# Substitutions in a minibinder against Haliotis fibrinogen-like protein 1

Target, fibrinogen-like protein 1 from Haliotis (possibly a single domain): MAPTPFKVRCLMQSGGYTYIQQHVDGSTHFNRSWQKYKDGFGNLSKDFWLGNAKIGYITNGRDETLSFITKDMSSTSTRQRIYTFFILSQDGLYSMTYEGTWGHTIPDRSGGDCLDDLKGQPFSTFDHDNDDSTLNCAQKHQSGFWFKNCTPCNPNGVWSETPDGKRAGLPEEMFWIPVIGDNLLLSCTIYLKAI

Starting binder, 89 residues: GYEVQAFVRRNYPPPAKPKATQSGDTLTVTVTVKLRDPDGNFVPREFEIDVPVDLDAPPGELAGEKALRIRDEQGNEVTVLVLVFERDD

A model of the two together, with the target as the first chain:
């Protein structure tokens, strides 16, 4: 079922990009209900989540790659991880899957493979627990994501800065254990690119 | 040099690792994809495509990409994505 018409943020460099998430300035919090994650929240010109219904519509309407663009203190530039033929289900669960993945082989630019252990998982929020854990992972990590038990990454976590770029060790922090380990995930942007 | 990977959308077997030959700013990539024959059985089919590459791409970066759109013998549209990146070795 197609959603009502909606606005997206696009960057028309190199074939056009549709941004589905930005978490770079802390202008909105990501500890949101199922309905908010379904419909979207935040400001398209600042931090936002596009909405699972819209993402599902886009990724079921055409083939898309999905990219995570991340920053941490151990990298001189951004890191990237690409997932090919990315899709969310339209069965009310917004389960995610993809065919393959690619990341830079240069360690300074390499994005870790966050979704490997999570492939096929439905989306979860604090009020809609679809994870494989006896814990409510979304409540623990104060975010919406494709939690299993629970997650190696929390790009929708609580945005923060620290003087040394290290985590305080709190479960709600933004983190990305593959590659950057215990460093704080300073920002994340997610976009789709048509194939 | 370059490393090449190929991907096909779900419900098709993964492609074999592509072979590539460079000529100037172009890689000629040979991709083998298992496609449905008229009876629905997956059989290998070979395709050759030219992928433009960015000769100035830093090591380990994506240097080129191209999608190949084909139809199998049952009329299903199949998209194959080829990614090319500068080897970091």
């Amino acid at each position: 079922m197609a959603p009502t018409p909606f606005k997206v943020r696009c960057l028309m460099q190199s074939g056009g990009y549709t941004y589905i998430q930005q978490h770079v300035d802390g202008s909105t919090h990501f500890n949101r209900s199922w309905q908010k994650y379904k419909d979207g929240f935040g400001n398209l010109s600042k931090d936002f989540w596009l909405g699972n219904a819209k993402i599902g519509y886009i990724t079921n309407g055409r083939d898309e790659t999905l990219s995570f663009i991340t920053k941490d203190m151990s990298s001189t530039s951004t890191r990237q991880r690409i997932y090919t033929f990315f899709i969310l289900s339209q069965d009310g669960l917004y389960s995610m899957t993809y065919e393959g993945t690619w990341g830079h082989t240069i360690p300074d630019r390499s994005g870790g493979d966050c979704l490997d252990d999570l492939k096929g998982q439905p989306f979860s929020t604090f009020d809609h627990d679809n994870d494989d854990s006896t814990l409510n992972c979304a409540q623990k990590h104060q975010s919406g994501f494709w939690f299993k038990n629970c997650t190696p990454c929390n790009p929708n976590g609580v945005w923060s800065e620290t003087p040394d770029g290290k985590r305080a060790g709190l479960p709600e922090e933004m983190f990305w254990i593959p590659v950057i380990g215990d460093n704080l995930l300073l920002s994340c942007t997610i976009y789709l690119k048509a194939i | 040099g370059y490393e090449v990977q190929a991907f096909v959308r779900r419900n098709y077997p993964p492609p074999a690792k592509p072979k590539a030959t460079q000529s100037g700013d172009t890689l000629t990539v040979t991709v083998t994809v298992k496609l449905r024959d008229p009876d629905g059985n997956f059989v290998p089919r070979e395709f050759e495509i030219d992928v433009p590459v960015d000769l100035d791409a830093p090591p380990g970066e994506l240097a080129g990409e191209k999608a190949l759109r084909i139809r199998d013998e049952q009329g299903n549209e199949v998209t194959v994505l080829v990614l090319v990146f500068e080897r970091d070795d």

All structures and binding outcomes here were computed, and none was checked by experiment.

## Design 1: L81T/D88Q

L81T/D88Q made predicted binding deteriorate relative to the starting binder, the first parent sequence. Binder L81, on strand 6, had rested against target T84, F85 and I195, while the loop residue D88 had touched target I106. The variant could not be placed reliably. A smaller, polar threonine may have covered the largely hydrophobic patch poorly, although D88Q could also have contributed.

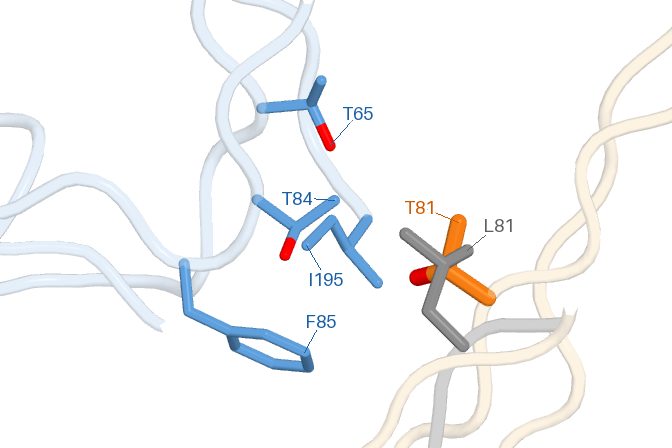
L81T near target T65, T84, F85 and I195, with the old side chain gray, the new one orange and target residues blue. The close-ups each come from a single predicted structure, whose polar contacts are dashed; the text goes by what most predictions agree on, which may be fewer bonds.

## Design 2: E65I/L83V

The E65I/L83V binder was predicted to be looser than the parent sequence. Binder E65, on strand 5, had formed a salt bridge with target K193, and L83 had grazed target W102. No dependable model of the complex emerged, but isoleucine cannot pair with a charge and valine has less reach than leucine, so either loss might have mattered.

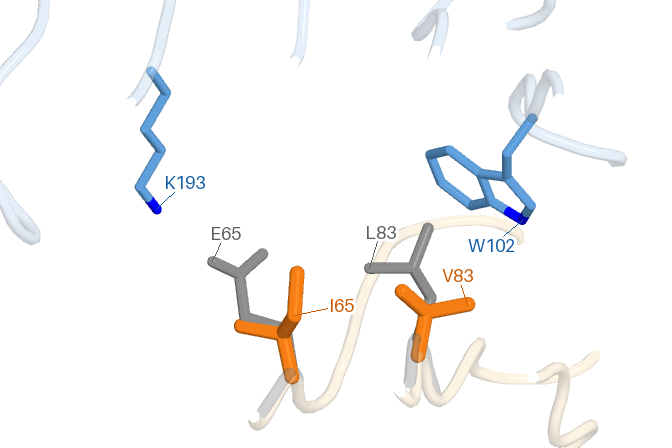
E65I/L83V beside target W102 and K193, with the variant laid onto the earlier design's pose.

## Design 3: V8R/F85A

Incorporating V8R/F85A left predicted affinity essentially unaltered. Binder R8 made a loop salt bridge with target E99, which valine had only brushed, and binder G60 gained a backbone hydrogen bond with target T105. On strand 6, however, alanine retained little of the phenylalanine's contact with target W102. Gains and losses may have cancelled, and the parent sequence was kept.

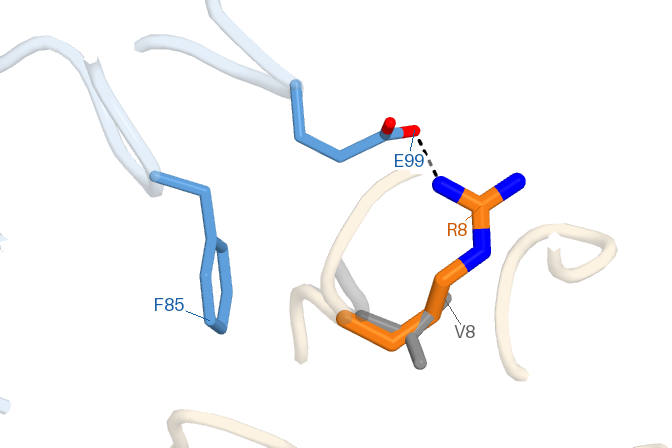
V8R with target F85 and E99.

## Design 4: R9D/L62E

Introducing R9D/L62E gave steady predicted binding, so neither substitution was adopted. Binder D9 still lay against target F85 but lost the arginine's salt bridge with target D63. Binder E62 gave up the leucine's contact with target W102, only skimming I82 and H104. Meanwhile binder R10 traded its backbone hydrogen bond to target E99 for a salt bridge and bonded to the backbone of target F85, perhaps compensating.

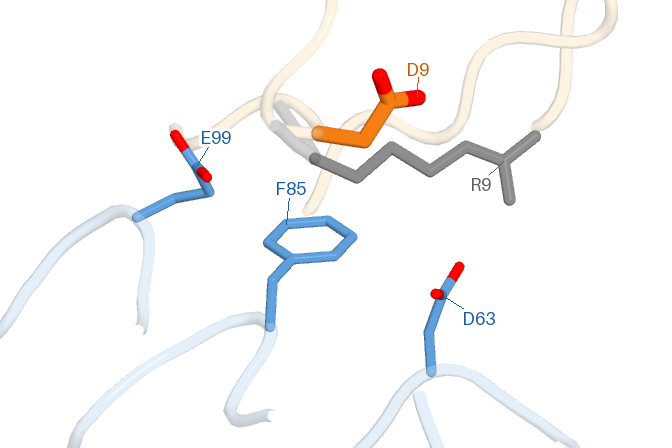
R9D with target D63, F85 and E99.

## Design 5: E3D/T79V

Under E3D/T79V, predicted affinity moved upward, and this design became the parent sequence. Valine at binder position 79, on strand 6, met target F85 as threonine had. Exchanging a hydroxyl for a methyl group plausibly suited that aromatic neighbor. On strand 1, D3 made a faint new contact with target W102, while binder E61 left target H104. Neither substitution could be credited alone.

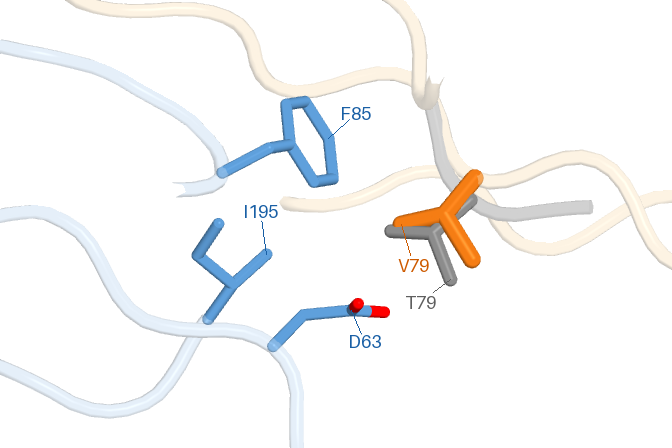
T79V with target D63, F85 and I195.

## Design 6: R9D/R10S

With R9D/R10S, the binder was expected to hold the target far less avidly, and its position became uncertain. The binder's adjacent loop arginines had formed salt bridges, R9 with target D63 and R10 with target E99. Because R9D had been tolerated in design 4, where R10 remained, the likely cause was losing R10 or both positive charges together.

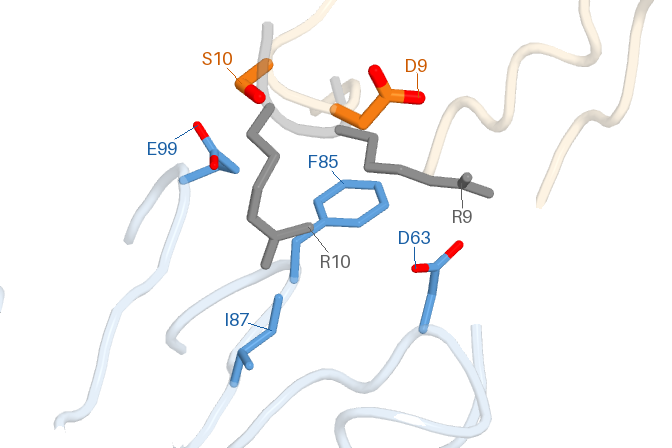
R9D/R10S with target D63, F85, I87 and E99.

## Design 7: F85L/E86F

F85L/E86F held predicted binding level with the parent sequence, which was retained. Leucine at binder position 85 kept contact with target W102 but not I82, and binder L83 also settled against W102. Binder F86 found no lasting partner, though the glutamate had scarcely reached target H104 anyway. Binder G60 lost its hydrogen bond to H104. An aromatic ring at position 85 thus appeared dispensable.

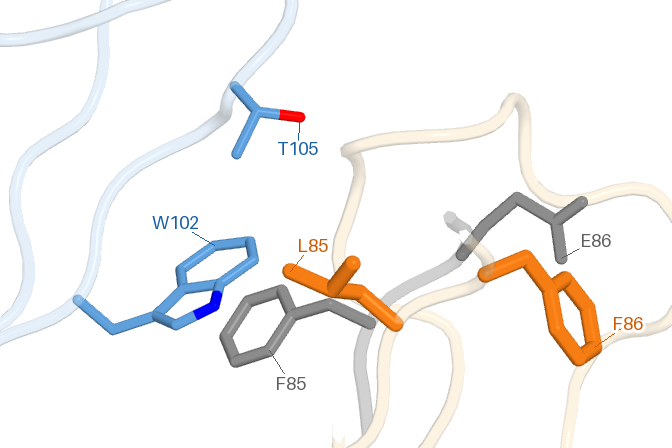
F85L/E86F near target W102 and T105, with the old binder laid onto the new pose.

## Design 8: F7A/R9L

The F7A/R9L binder was predicted to be much looser than the parent sequence and yielded no trustworthy arrangement on the target. Binder F7, on strand 1, had covered target T84, F85 and G100, a surface too broad for alanine. R9L also removed the salt bridge with target D63. Since design 4 had tolerated that loss, the missing ring was the stronger suspect.

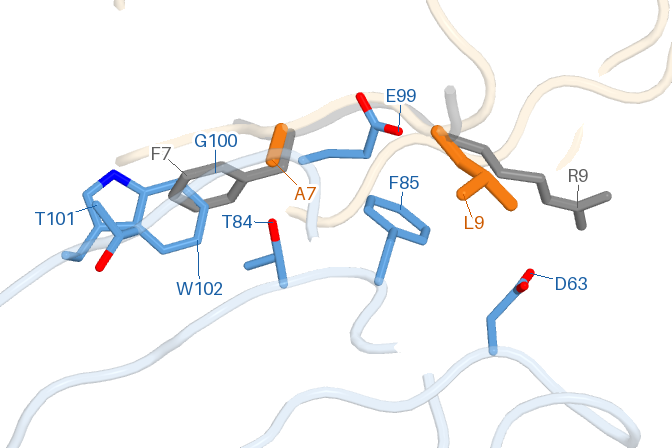
F7A/R9L with target D63, T84, F85, E99, G100, T101 and W102.

## Design 9: F47Y/F85M

Incorporating F47Y/F85M boosted predicted affinity greatly, establishing a new parent sequence. Binder position 47, on strand 4, made no sustained target contact with either residue. Where the binder's phenylalanine 85 had met target I82 and W102, methionine lay along W102, G103 and H104, perhaps helped by its flexibility.

Other contacts shifted too. Binder F7 moved from target F85 to W102, G60 lost its bond to target H104, and binder E61 and L62 gained hydrogen bonds to target T78 and Q80, respectively. This rearrangement may have contributed, and an indirect effect of F47Y remained possible.

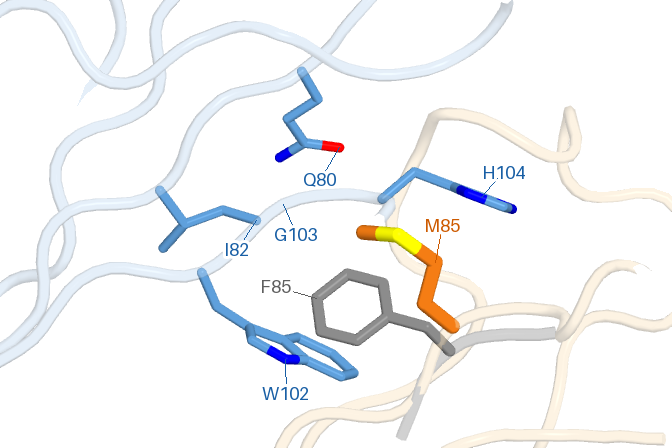
F85M with target Q80, I82, W102, G103 and H104.

## Design 10: T21V/E65D

Introducing T21V/E65D produced tighter predicted binding, and both substitutions were carried forward. Binder position 21, on strand 2, stayed clear of the target, while D65 preserved the glutamate's contact and salt bridge with target K193. The contacts did not explain the gain, though the shorter acid may have had less freedom to lose on binding.

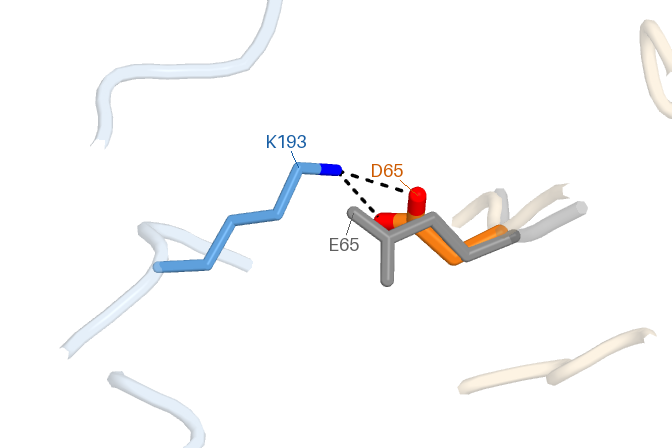
E65D with target K193.

## Design 11: M85F/E86R

Under M85F/E86R, predicted affinity fell sharply. The binder's restored phenylalanine touched target W102 but not H104, and R86 lacked the backbone hydrogen bond that E86 had by then formed to H104. Binder F7 also withdrew from target T101 and W102. A new salt bridge between binder E61 and target R109 apparently could not offset these losses.

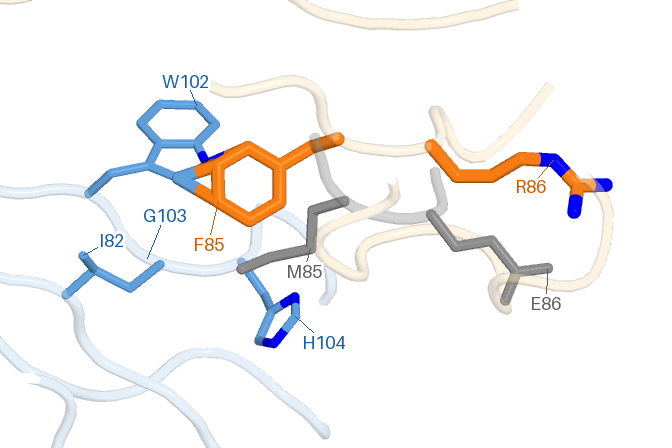
M85F/E86R with target I82, W102, G103 and H104.

## Design 12: D3E/D65P

With D3E/D65P, the binder was expected to engage the target much less avidly. Binder E3 kept contact with target W102 and added T105, but P65 touched target K193 without a salt bridge. Proline also lacks the amide hydrogen used in strand pairing and may have distorted strand 5. In the preceding loop, binder G60 and E61 lost their hydrogen bonds to target Q80 and T78.

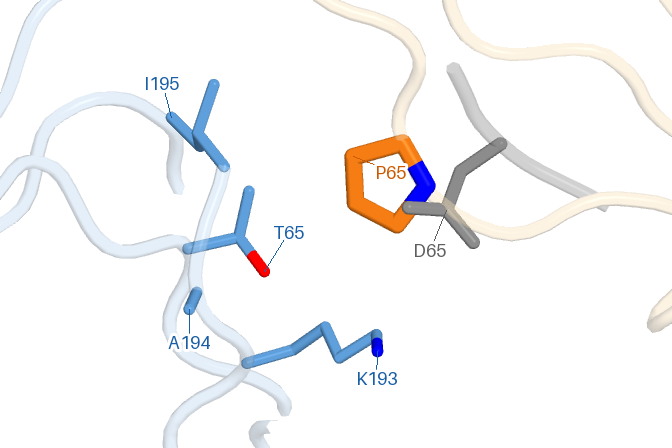
D65P with target T65, K193, A194 and I195.

## Design 13: V4W/D65W

V4W/D65W made predicted binding deteriorate severely, leaving no credible model of the complex. Binder V4, on strand 1, had been only lightly in touch with target W102, whereas D65 had paired with target K193. The tryptophans may have been too bulky, and this was again a design without an acid at position 65.

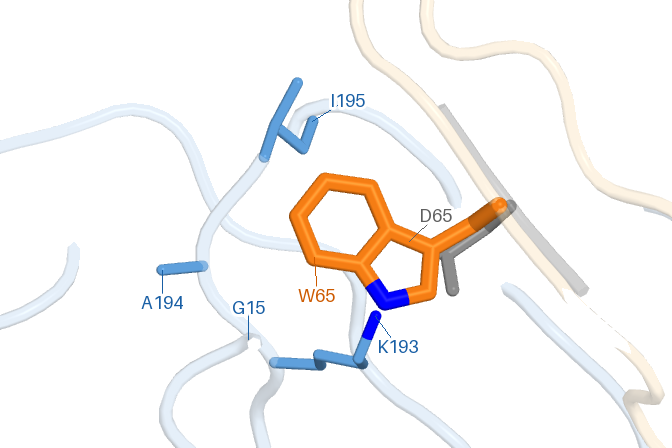
D65W near target G15, K193, A194 and I195, with the variant laid onto the earlier design's pose.

## Design 14: R9Y/E86D

The R9Y/E86D binder was predicted to be far looser than the parent sequence. Binder Y9 still rested against target F85 and E99 but could not form a salt bridge with D63. Binder D86 kept the backbone hydrogen bond to target H104, while G60 lost its bond with target Q80. Given design 4, the missing salt bridge alone seemed an incomplete explanation.

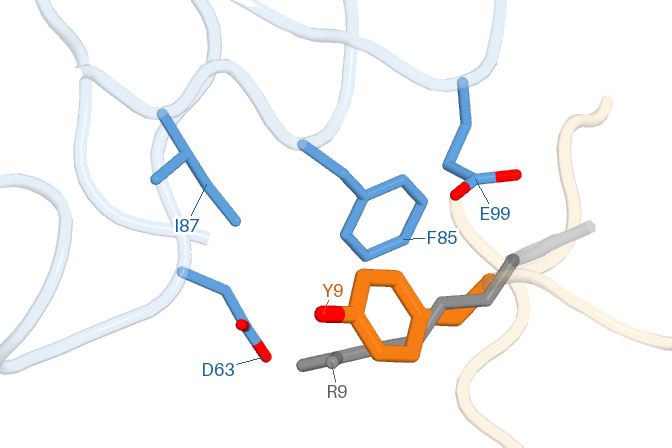
R9Y with target D63, F85, I87 and E99.

## Design 15: V4M/P59L

Incorporating V4M/P59L reduced predicted affinity. Binder M4, like valine, only skimmed target W102. Binder P59 had sat against target R109, but leucine made just glancing contacts with S77, H104 and R109, and binder L62 parted from W102. The proline's rigidity may have helped hold this loop in place.

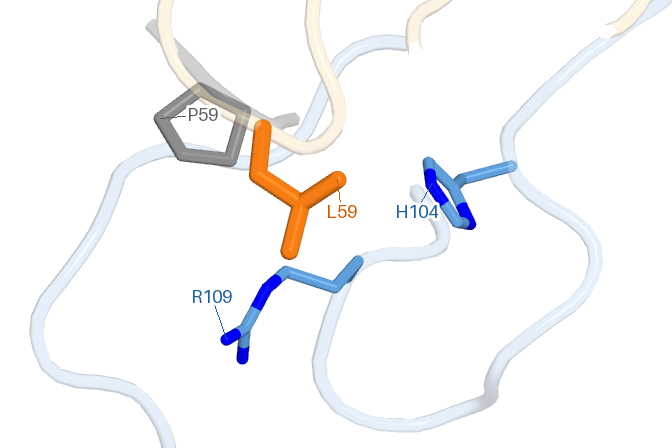
P59L with target H104 and R109.

## Design 16: V79T/M85F

Introducing V79T/M85F, which restored two starting residues, gave looser predicted binding. Binder T79 still met target F85. The binder's own F85 touched target I82, W102, G103 and H104, yet binder L62 lost W102. Wider contact at one position therefore did not ensure a better interface, although the two reversions could not be judged separately.

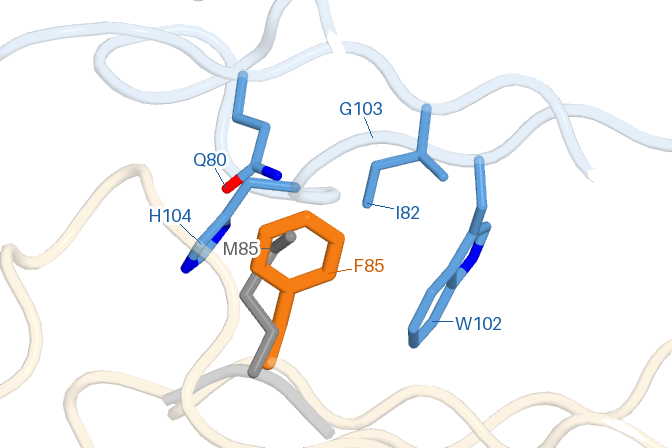
M85F with target Q80, I82, W102, G103 and H104.

## Design 17: L81D/E86A

Under L81D/E86A, predicted affinity dropped steeply. Binder L81 had lain against target T84 and I195. Aspartate hydrogen-bonded to target T65 but placed a charge beside target F85 and I195, probably at a cost in desolvation. Binder A86 lost the hydrogen bond to target H104, and the binder's G60–L62 loop shed contacts with target Q80 and W102.

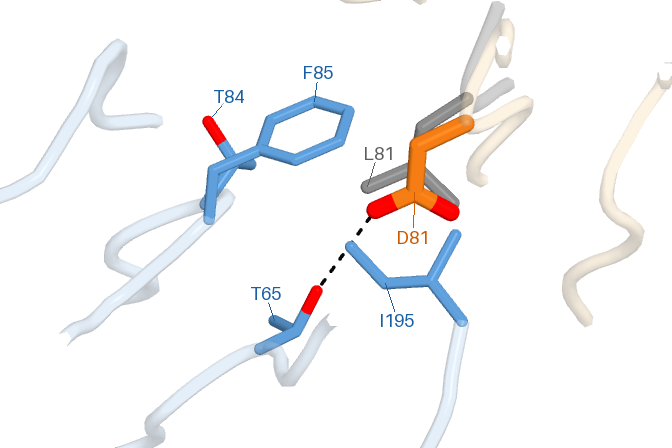
L81D with target T65, T84, F85 and I195.

## Design 18: Q5L/G60W

With Q5L/G60W, the binder was expected to grip the target far less avidly. Binder L5, on strand 1, retained the glutamine's contact with target W102. Binder W60 met target S77 and R109 and bonded to the backbone of T78, but lost the glycine's backbone pairing with Q80. Binder E61 also left Q80, and F7 and L62 left W102, suggesting that the large ring had displaced the loop.

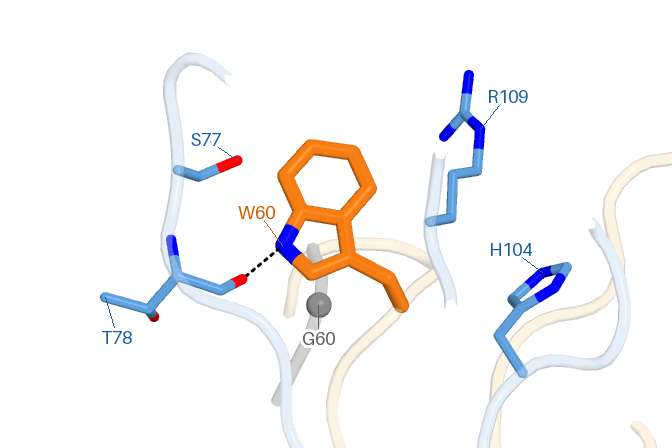
G60W with target S77, T78, H104 and R109.

## The final sequence

Design 10 was the best overall, combining E3D/T21V/F47Y/E65D/T79V/F85M. Its interface was modelled with confidence, and its predicted binding far exceeded that of the starting binder.

Final binder: GYDVQAFVRRNYPPPAKPKAVQSGDTLTVTVTVKLRDPDGNFVPREYEIDVPVDLDAPPGELAGDKALRIRDEQGNEVVVLVLVMERDD

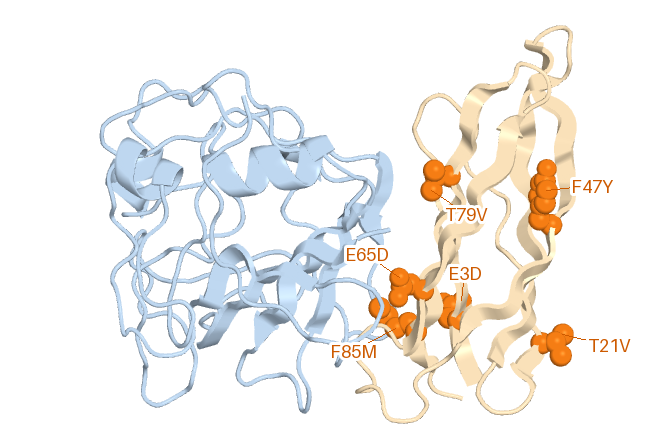
The final complex, with the target pale blue, the binder pale orange and side chains that differ from the start shown as orange spheres.

## What the predictions favor

Because substitutions came in pairs, these preferences are inferences. The predictions favored surrounding target W102 with hydrophobic side chains, in the best design binder F7, L62, L83 and M85, with D3 and Q5 alongside. Methionine fared best at position 85. The patch formed by target T84, F85 and I195 favored nonpolar partners, namely binder F7, A67, V79 and L81.

Charged contacts favored an acid at binder position 65, opposite target K193, and arginines at 9 and 10, opposite target D63 and E99. Binder P59, G60, E61 and L62 formed a loop worth preserving against target T78, Q80 and R109, as was the backbone bond from binder E86 to target H104.

The predictions argued against polar residues at binder position 81, losing the acid at 65, removing both loop arginines, shrinking F7, and placing bulky residues at 59 or 60.